The target was an ArsC family protein from Cyanobacteriota.

Target sequence: MVNGNYIGNINEKINNLHMSIQVYGIPNCGTCKKALKWLQDNNVDYDFINTKENPPNSEIVQNWVKSLGNLPMRNTSGQSYRALAEDKKTWSDEQWIEAFANDAMLLKRPLFVKHGTAVLVGFKDKEEVIREKLGI

Starting minibinder sequence: SLQRENERELEAKIRELAERFGPLVGDDRPEFESFLNVLAVRARRRLRAERGMGRERFRALMREFVEAARELFEHLAERLRRRQ

The predicted pose of the binder on its target:
């Protein structure tokens, strides 16, 4: 293990995953870049997951919607959103879960996950709020 | 191609592990799925970085991935047992 938390020590590895924040997003997204730089500057351990290359499945998305609600997760800026049905604003959680799982571009980014629970989406809050939501 | 075959085999293994272990960790299934996804992303990155990865190297990568996923499962399964 390069950082002393490699695979050979199950408790340290699991503790590392337990403390690791997953950041879902797109590398070329300005807000994602800002978030990753902030995490680096503050020595926050994270894994970045490119959602175009590694789209989250419906079970993962379902758990995120359970914690955040579907509304704050919607990326409403772009062709994917505009191409959705006219009644999209009235869709149920289940309908939104299916949509997110079928097109990760519909997900607002960055989206932060800790222990499998989505804890923050976007990166526009004051630093104090971000720290509270990430538990740091 | 060899690359595509390795990619298909990795994706099949990811699905197999999720279906096999996910139900066994109870309410911790979302945490298992989330961290399995991290391990999967790491495995894919290594496979993509070495185009045309040979059979022996791919099997070593696969063993490493499966071992990590099993360790994750055992950790969560033990945690569930302690809560009972």
């Amino acid at each position: 293990m390069v950082n002393g938390n490699y695979i050979g020590n199950i408790n340290e590895k699991i503790n590392n995953l337990h403390m690791s924040i997953q950041v879902y997003g797109i590398p070329n997204c300005g807000t994602c870049k800002k978030a990753l730089k902030w995490l680096q500057d503050n020595n926050v351990d994270y894994d970045f997951i490119n959602t175009k290359e590694n789209p989250p499945n419906s079970e993962i998305v379902q758990n995120w919607v359970k914690s955040l609600g579907n509304l704050p997760m919607r990326n409403t800026s772009g062709q994917s959103y505009r191409a959705l049905a006219e009644d999209k604003k009235t869709w149920s959680d289940e309908q939104w879960i299916e949509a997110f799982a079928n097109d990760a571009m519909l997900l607002k980014r960055p989206l932060f996950v800790k222990h499998g629970t989505a804890v923050l989406v976007g990166f526009k809050d004051k630093e104090e709020v971000i720290r509270e939501k990430l538990g740091i | 191609s060899l690359q595509r075959e390795n990619e298909r085999e990795l994706e099949a293994k990811i699905r197999e592990l999720a279906e096999r272990f996910g139900p066994l960790v109870g309410d911790d299934r979302p945490e298992f799925e989330s961290f399995l996804n991290v391990l999967a992303v790491r495995a894919r990155r290594r496979l993509r970085a070495e185009r045309g990865m040979g059979r022996e190297r791919f099997r070593a990568l696969m063993r490493e991935f499966v071992e990590a996923a099993r360790e994750l499962f055992e950790h969560l399964a033990e945690r569930l047992r302690r809560r009972q």

Nothing was measured; all structures and outcomes described here are computational predictions.

The first variant carried Asn37Tyr/Val38Thr in the binder's second helix. Asn37 had hydrogen-bonded to target Tyr24 and touched target Ile60, while Val38 lay against target Gln22 and Asp47. In summary, the prediction was a large setback, and the starting design remained the current lead. No reliable binding geometry emerged. Extra bulk at 37 or added polarity at 38 may have spoiled the fit.

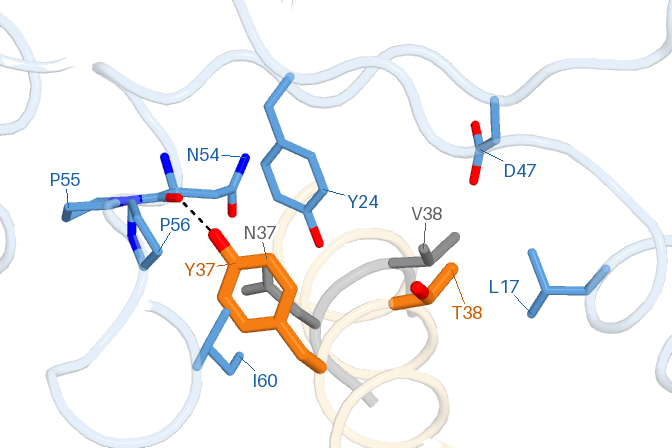
Asn37Tyr/Val38Thr near target Tyr24, Asp47 and Ile60, with old side chains gray, new ones orange and target residues blue. Here and below, any dashes link polar atoms that lie close in one sampled model; a bond that most other predictions lack is treated as absent in the text.

Asn6Tyr/Phe35Ile replaced a first-helix residue with no stable target contact and a second-helix ring resting on target Leu17 and His115. In predicted binding, the variant was impaired, and it was dropped. Binder Tyr6 made no lasting contact, while Ile35 reached only target Leu17. The salt bridge from binder Arg29 to target Glu59 also disappeared, so the cost may have extended beyond the ring itself.

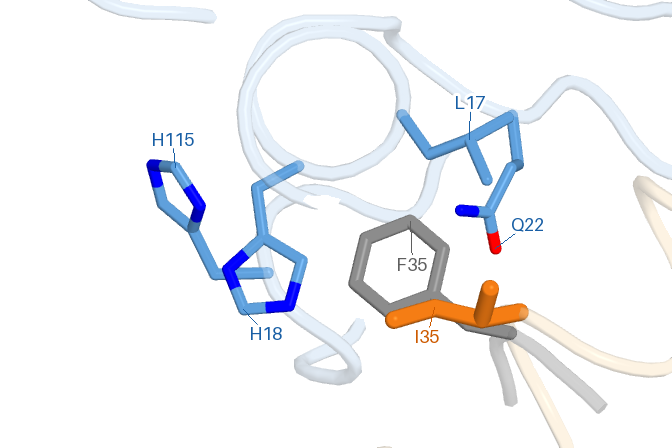
Phe35Ile beside target Leu17, His18, Gln22 and His115.

Asn37Glu/Arg79Asn altered the partner of target Tyr24 and Ile60, along with a third-helix arginine that grazed target His18. Binding was expected to be neither stronger nor weaker, and the current lead was kept. In a shifted pose, binder Glu37 touched target Ile60 without the hydrogen bond, and binder Asn79 had no steady partner. New contacts, including a hydrogen bond from binder Glu31 to target His115, may have compensated.

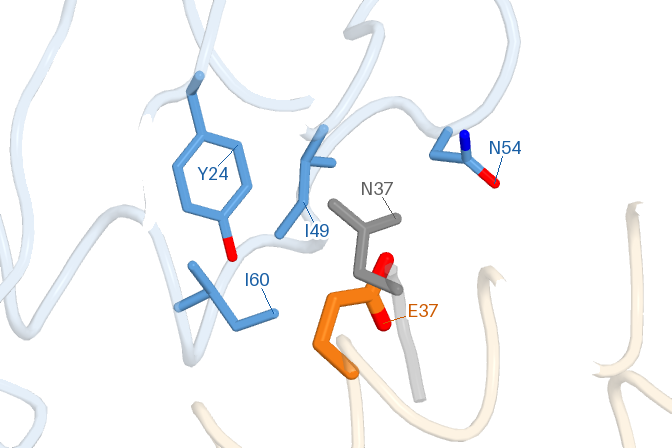
Asn37Glu among target Tyr24, Ile49, Asn54 and Ile60.

Arg29Met/Glu71Trp replaced the second-helix arginine paired with target Glu59 and a third-helix glutamate lying on target Ile10. Grafting these onto the current lead loosened its predicted grip, and neither was retained. Both new side chains touched the same partners as before, but neutral methionine could not form the salt bridge, a plausible source of the loss.

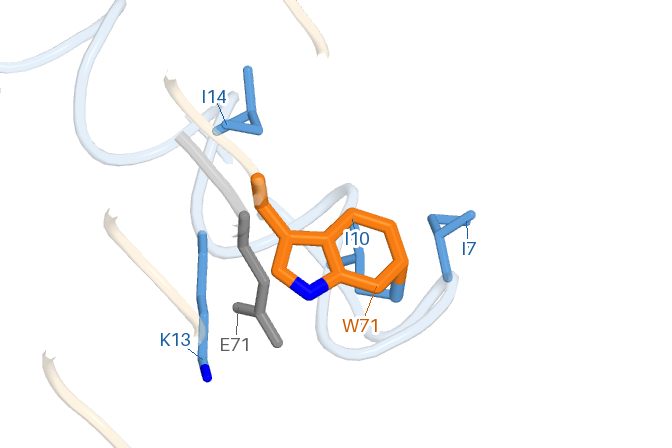
Glu71Trp with target Ile7, Ile10, Lys13 and Ile14.

Ser34Thr/Val38Lys changed a second-helix serine in light contact with target Gln22, Val113 and Gly116, and the valine against target Gln22 and Asp47. The sequence was predicted to bind far more loosely and was discarded. It could not be placed on the target with confidence. Although lysine could in principle pair with target Asp47, its length, or threonine's added methyl group, may have prevented close approach of the helix.

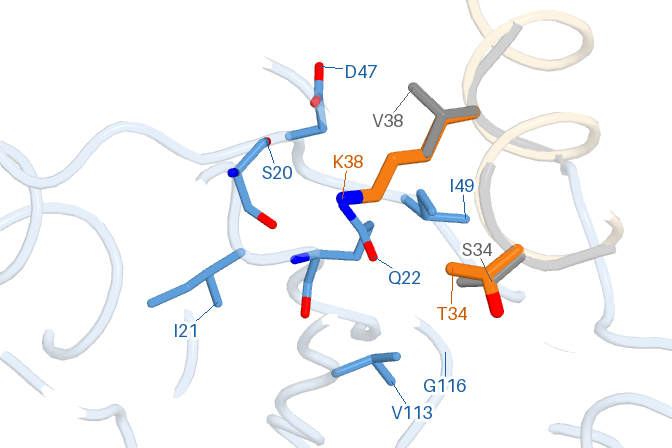
Ser34Thr/Val38Lys laid onto the earlier design's pose, near target Gln22, Asp47, Val113 and Gly116.

Glu71Asp/Leu72Val shortened two third-helix residues, the first touching target Ile10 and the second skimming target Ile14 and Leu17. Modelled engagement of the target persisted about unchanged, and the current lead stayed. Neither new residue held a contact, but the binder moved and its Glu64 met target Ile10. The original contacts thus appeared dispensable.

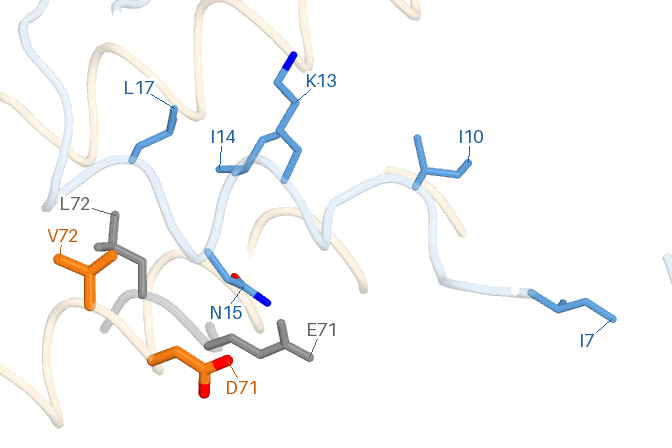
Glu71Asp/Leu72Val near target Ile10, Ile14 and Leu17.

Phe35Ser/Leu72Arg replaced the ring on target Leu17 and His115 and the leucine at the edge of target Ile14 and Leu17. The computed result was a setback, and the pair was not kept. Binder Ser35 had no stable contact, and Arg72 only brushed target Leu17. The pose shifted and the salt bridge to target Glu59 was lost. Serine was probably too short to cover target Leu17, though the arginine may also have contributed.

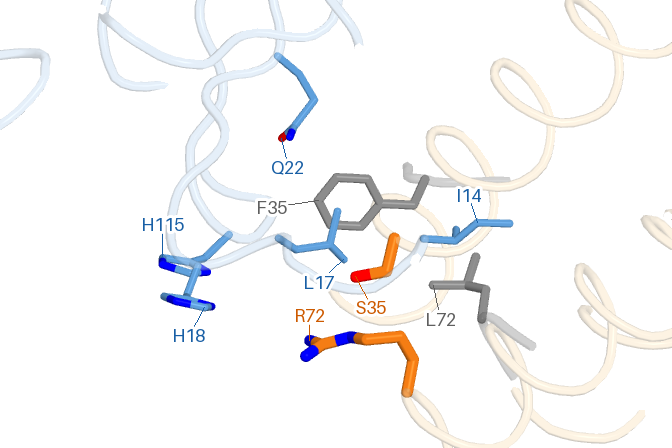
Phe35Ser/Leu72Arg with target Ile14, Leu17, His18 and His115.

Ser34Thr/Phe35Leu changed the serine near target Gln22, Val113 and Gly116, together with the ring on target Leu17 and His115. Binding-wise, the variant was predicted to be impaired, and it was set aside. Binder Thr34 pressed on target Gly116, while binder Leu35 touched target Leu17 and His18 but not His115. Either crowding at 34 or the missing ring contact could have been responsible.

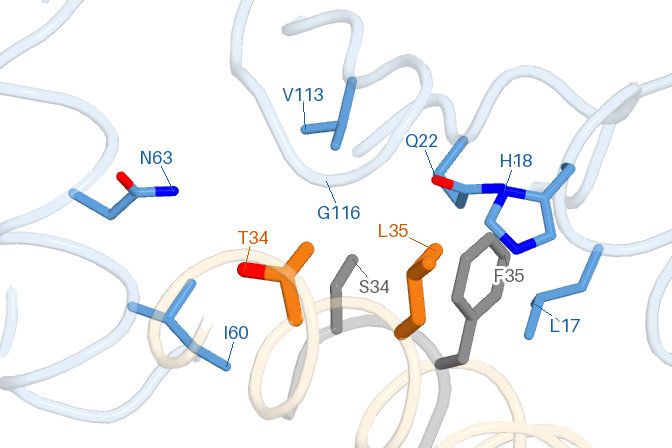
Ser34Thr/Phe35Leu beside target Leu17, His18, Val113 and Gly116.

Glu11Ser/Glu31Tyr removed two binder charges, one in the first helix without a steady partner and one in the second helix against target His115. There was reason to expect stronger binding, and the variant became the current lead. Binder Ser11 stayed out of contact, whereas Tyr31 lay on target Gly116. Binder Phe35 gained target His18 and binder Arg42 hydrogen-bonded to target Asn16, although the salt bridge to target Glu59 was lost. Glycine leaves its backbone accessible to a flat ring, which may explain the gain, but neither replacement was tested alone.

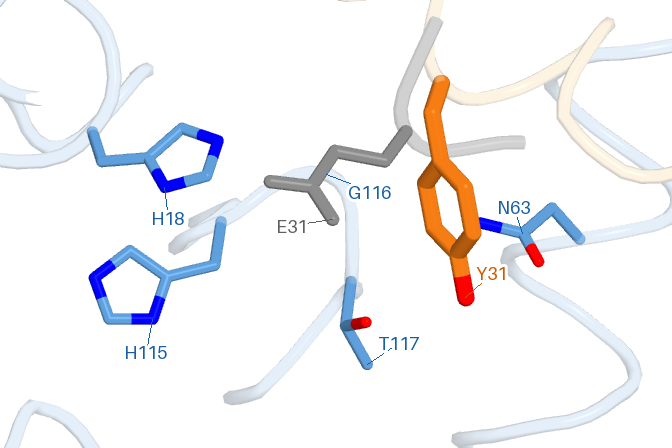
Glu31Tyr near target His18, His115 and Gly116.

Arg29Tyr/Val41Ile altered second-helix residues that now rested on target Glu59 and Ile49, respectively. Adding these to the current lead greatly loosened its predicted grip, and they were rejected. No dependable pose was obtained, leaving the cause uncertain. Loss of positive charge near target Glu59 and extra bulk against target Ile49 were both possibilities.

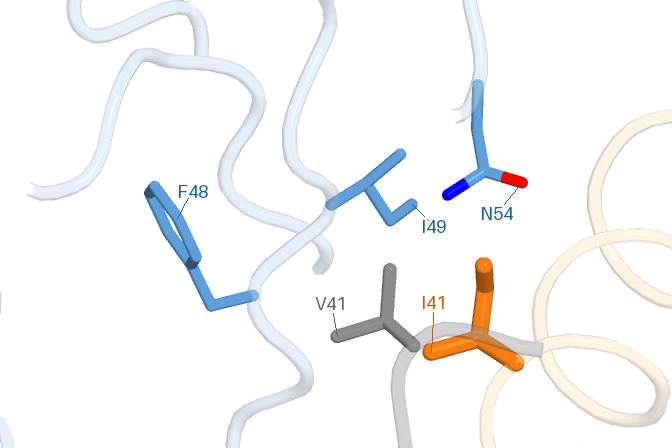
Val41Ile with target Phe48, Ile49 and Asn54.

Glu33Val/Phe35Leu replaced a second-helix glutamate that hydrogen-bonded to target Asn57 and touched Ile60, and the ring contacting target Leu17, His18 and His115. The sequence was predicted to bind more tightly and became the current lead. In an adjusted pose, binder Val33 lay against target Glu59 and Ile60, and binder Leu35 against target Leu17. Binder Arg29 regained its salt bridge, and binder Tyr31 reached target His115. Valine plausibly suited the nonpolar Ile60 of the target while removing a negative charge near its Glu59. Phe35Leu had also appeared in a losing pair, so its own contribution was unclear.

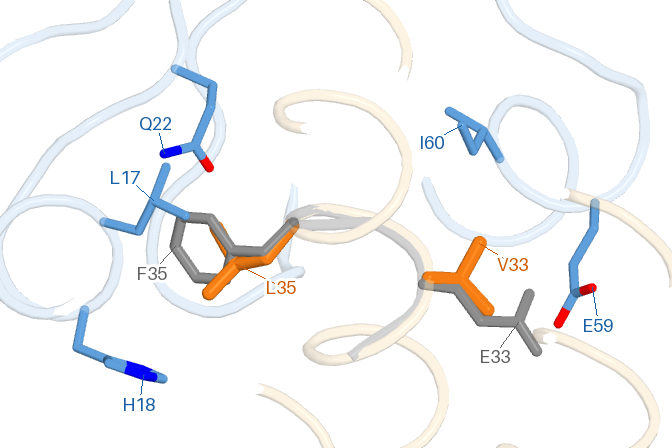
Glu33Val/Phe35Leu near target Leu17, Glu59 and Ile60, with the old binder laid onto the new pose.

Ser34Thr/Arg46Glu changed the serine bordering target Gln22, Val113 and Gly116 and a second-helix arginine that just reached target Gly8. Predicted engagement waned, and the variant was dropped. Binder Thr34 again pressed on target Gly116, and binder Glu46 grazed target Lys13. Binder Arg48 lost its hydrogen bond to the backbone of target Glu53. Every variant containing Thr34 had fared poorly, suggesting little room for a branched side chain there.

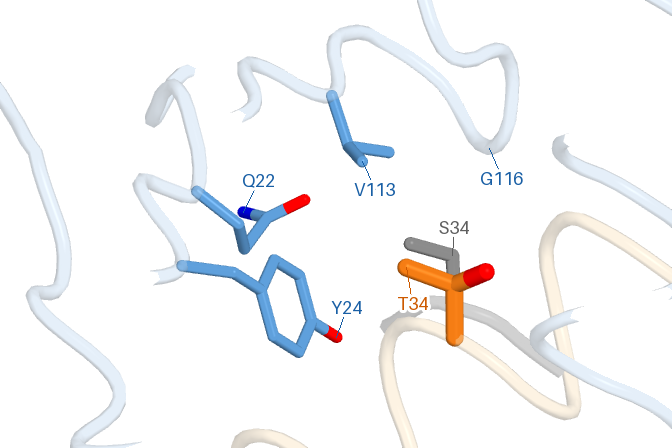
Ser34Thr among target Gln22, Tyr24, Val113 and Gly116.

Ser34Arg/Glu71Leu replaced the same serine and a glutamate now only lightly touching target Asn11 and Ile14. The prediction amounted to a large setback, leaving the current lead in place. The complex had no well-defined arrangement. A long, charged arginine at 34 would plausibly obstruct a site that seemed tight even for threonine.

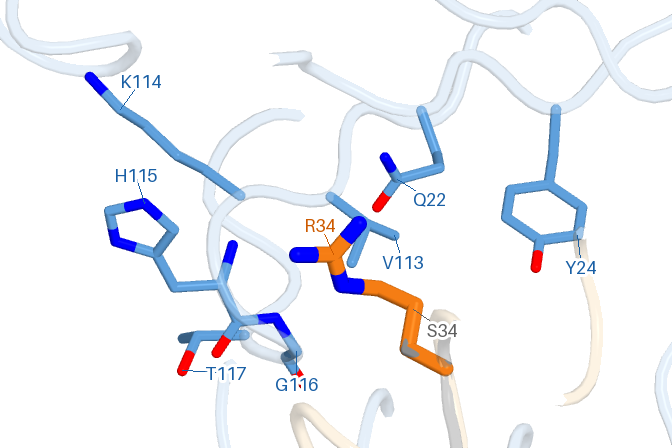
Ser34Arg laid onto the earlier design's pose, near target Gln22, Tyr24, Val113 and Gly116.

Arg46Ile/Ala68Asn altered the arginine near target Gly8 and a third-helix alanine in slight contact with target Ile10, Asn11 and Ile14. In modelled binding, the variant was severely impaired and was discarded. The binder shifted, its Ile46 found no steady partner and its Asn68 skimmed target Ile14. Binder His75 left target His18. A larger, polar amide may have suited the target's isoleucines poorly, but the contacts did not explain the size of the loss.

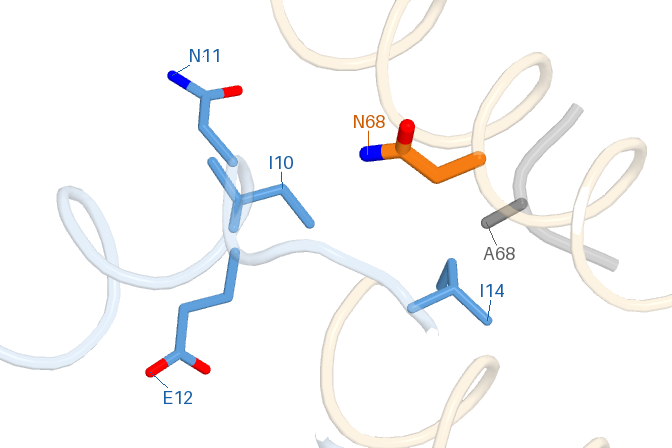
Ala68Asn beside target Ile10, Asn11, Glu12 and Ile14.

Leu35Val/Phe65Trp changed the leucine on target Leu17 and a third-helix ring that brushed target Ile10. Weaker binding was expected, and the pair was not adopted. The pose moved, binder Val35 scarcely reached target Leu17, and binder Trp65 held no contact. Valine may have been too short at 35, although an effect of the larger ring at 65 could not be excluded.

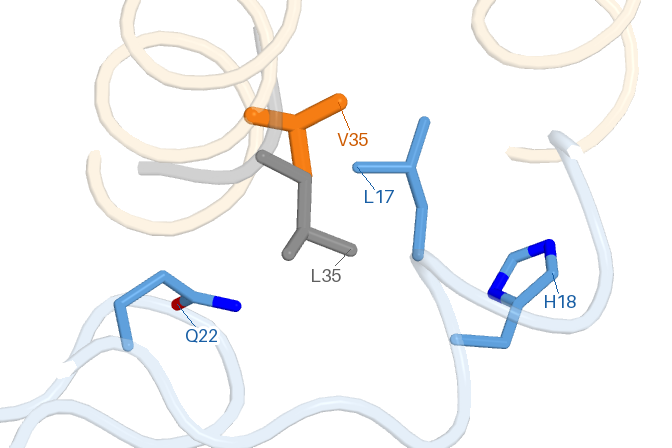
Leu35Val with target Leu17, His18 and Gln22.

Arg42Trp/His75Val replaced the second-helix arginine salt-bridged to target Asp47 and the third-helix histidine on target His18. Grafting these onto the current lead left its predicted grip about the same, and they were not carried forward. Binder Trp42 spread across target Tyr6, Ile10, Lys13 and Leu17, while binder Val75 still met target His18. The new nonpolar contact may have offset the lost ion pair.

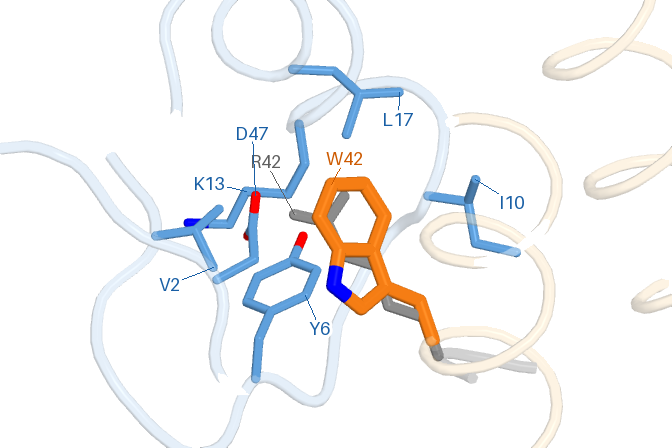
Arg42Trp among target Tyr6, Ile10, Lys13, Leu17 and Asp47.

Leu35Glu/Leu72Asp put acids in place of two leucines, one resting on target Leu17 and the other grazing target His18. The sequence was predicted to bind about as tightly as before, and the current lead stood. After a shift, both acids touched target Leu17, with binder Glu35 also meeting target His18. Binder Ser34 gained a hydrogen bond to target Gln22. Glutamate's methylene groups may have stood in for leucine, suggesting that reach mattered more at 35 than strict hydrophobicity.

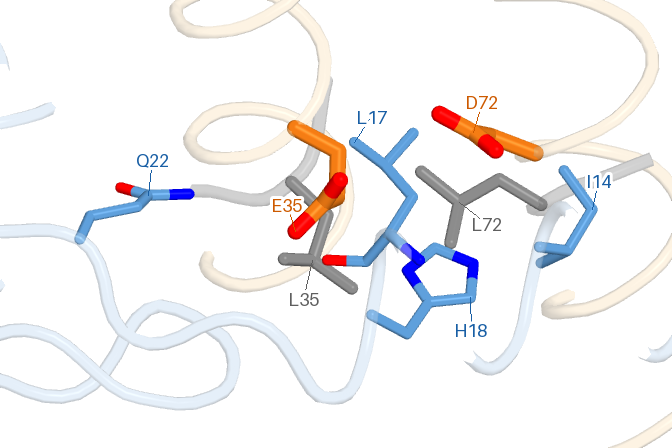
Leu35Glu/Leu72Asp near target Ile14, Leu17, His18 and Gln22.

Val38Trp/His75Thr changed the valine seated among target Leu17, Gln22 and Asp47 and the histidine on target His18. Computed engagement waned, and the variant was rejected. Binder Trp38 touched and hydrogen-bonded to target Asp47 but lost valine's other partners, and binder Thr75 met target Ile14. In the shifted pose, binder Leu39 left target Leu17 and binder Arg42 lost its salt bridge. The bulky indole probably displaced its neighbors.

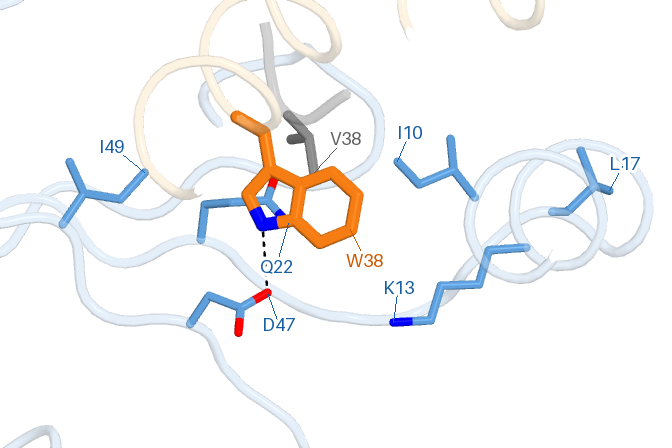
Val38Trp with target Leu17, Gln22, Asp47 and Ile49.

Val33Lys/Leu39Ile replaced the valine on target Glu59 and Ile60 and a second-helix leucine on target Leu17. In summary, a large setback was predicted, and neither replacement was kept. Binder Lys33 formed a salt bridge with target Glu59 and still touched Ile60, while binder Ile39 retained target Leu17. However, binder Asn37 lost target Tyr24 and Ile60, and binder Val41 lost target Asn54. Poorer seating of the middle of the helix may have outweighed the new charge pairing.

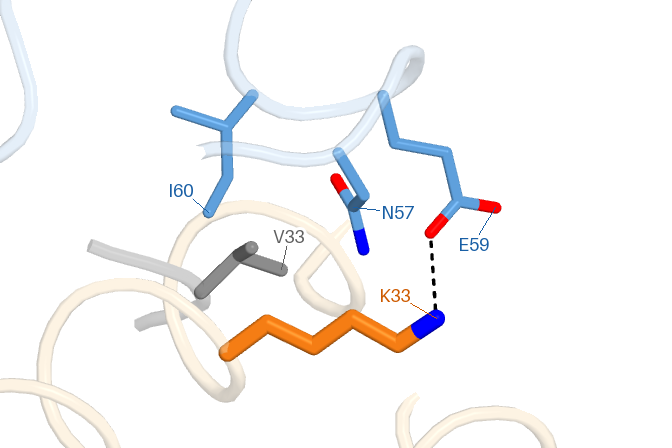
Val33Lys beside target Asn57, Glu59 and Ile60.

The best design overall carried Glu11Ser/Glu31Tyr/Glu33Val/Phe35Leu. It was predicted to bind far better than the starting design, with a confidently modelled interface.

Final sequence: SLQRENERELSAKIRELAERFGPLVGDDRPYFVSLLNVLAVRARRRLRAERGMGRERFRALMREFVEAARELFEHLAERLRRRQ

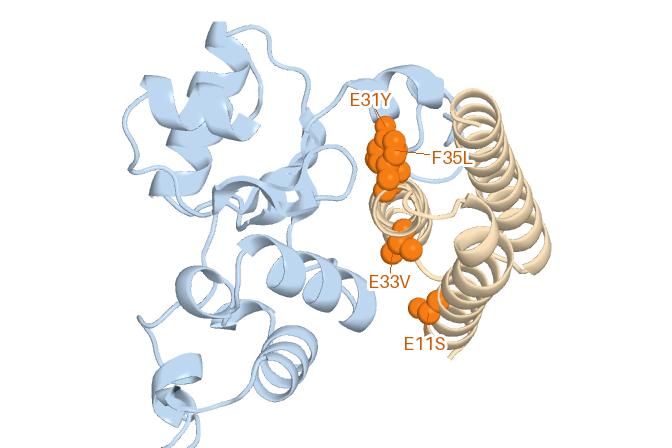
The whole final complex, with the target pale blue, the binder pale orange and side chains differing from the start as orange spheres.

The predictions favored an interface carried mainly by the binder's second helix, although paired replacements left each individual preference an inference. Near the start of that helix, they favored Tyr31 against target His18, His115 and Gly116, a compact nonpolar Val33 on target Glu59 and Ile60, and a positive Arg29 paired with target Glu59. Position 35 appeared to need enough reach to cover target Leu17: leucine, phenylalanine and glutamate could each serve, whereas variants with serine or the β-branched valine and isoleucine lost ground.

Farther along, the favored binder kept Asn37 at target Tyr24 and Ile60, small valines at 38 and 41 against target Gln22 and Ile49, respectively, Leu39 on target Leu17, and Arg48 at the backbone of target Glu53. Glutamate was tolerated at binder position 37, and position 42 accepted either arginine for target Asp47 or tryptophan for the nearby nonpolar surface. Third-helix positions 71, 72 and 75 tolerated some smaller side chains.

The predictions argued against enlarging binder Ser34, Val38, Val41 or Ala68, and against the variants placing tyrosine at 37 or lysine at 33. They favored keeping the second helix closely seated over adding a hydrogen bond or salt bridge at the expense of neighboring contacts.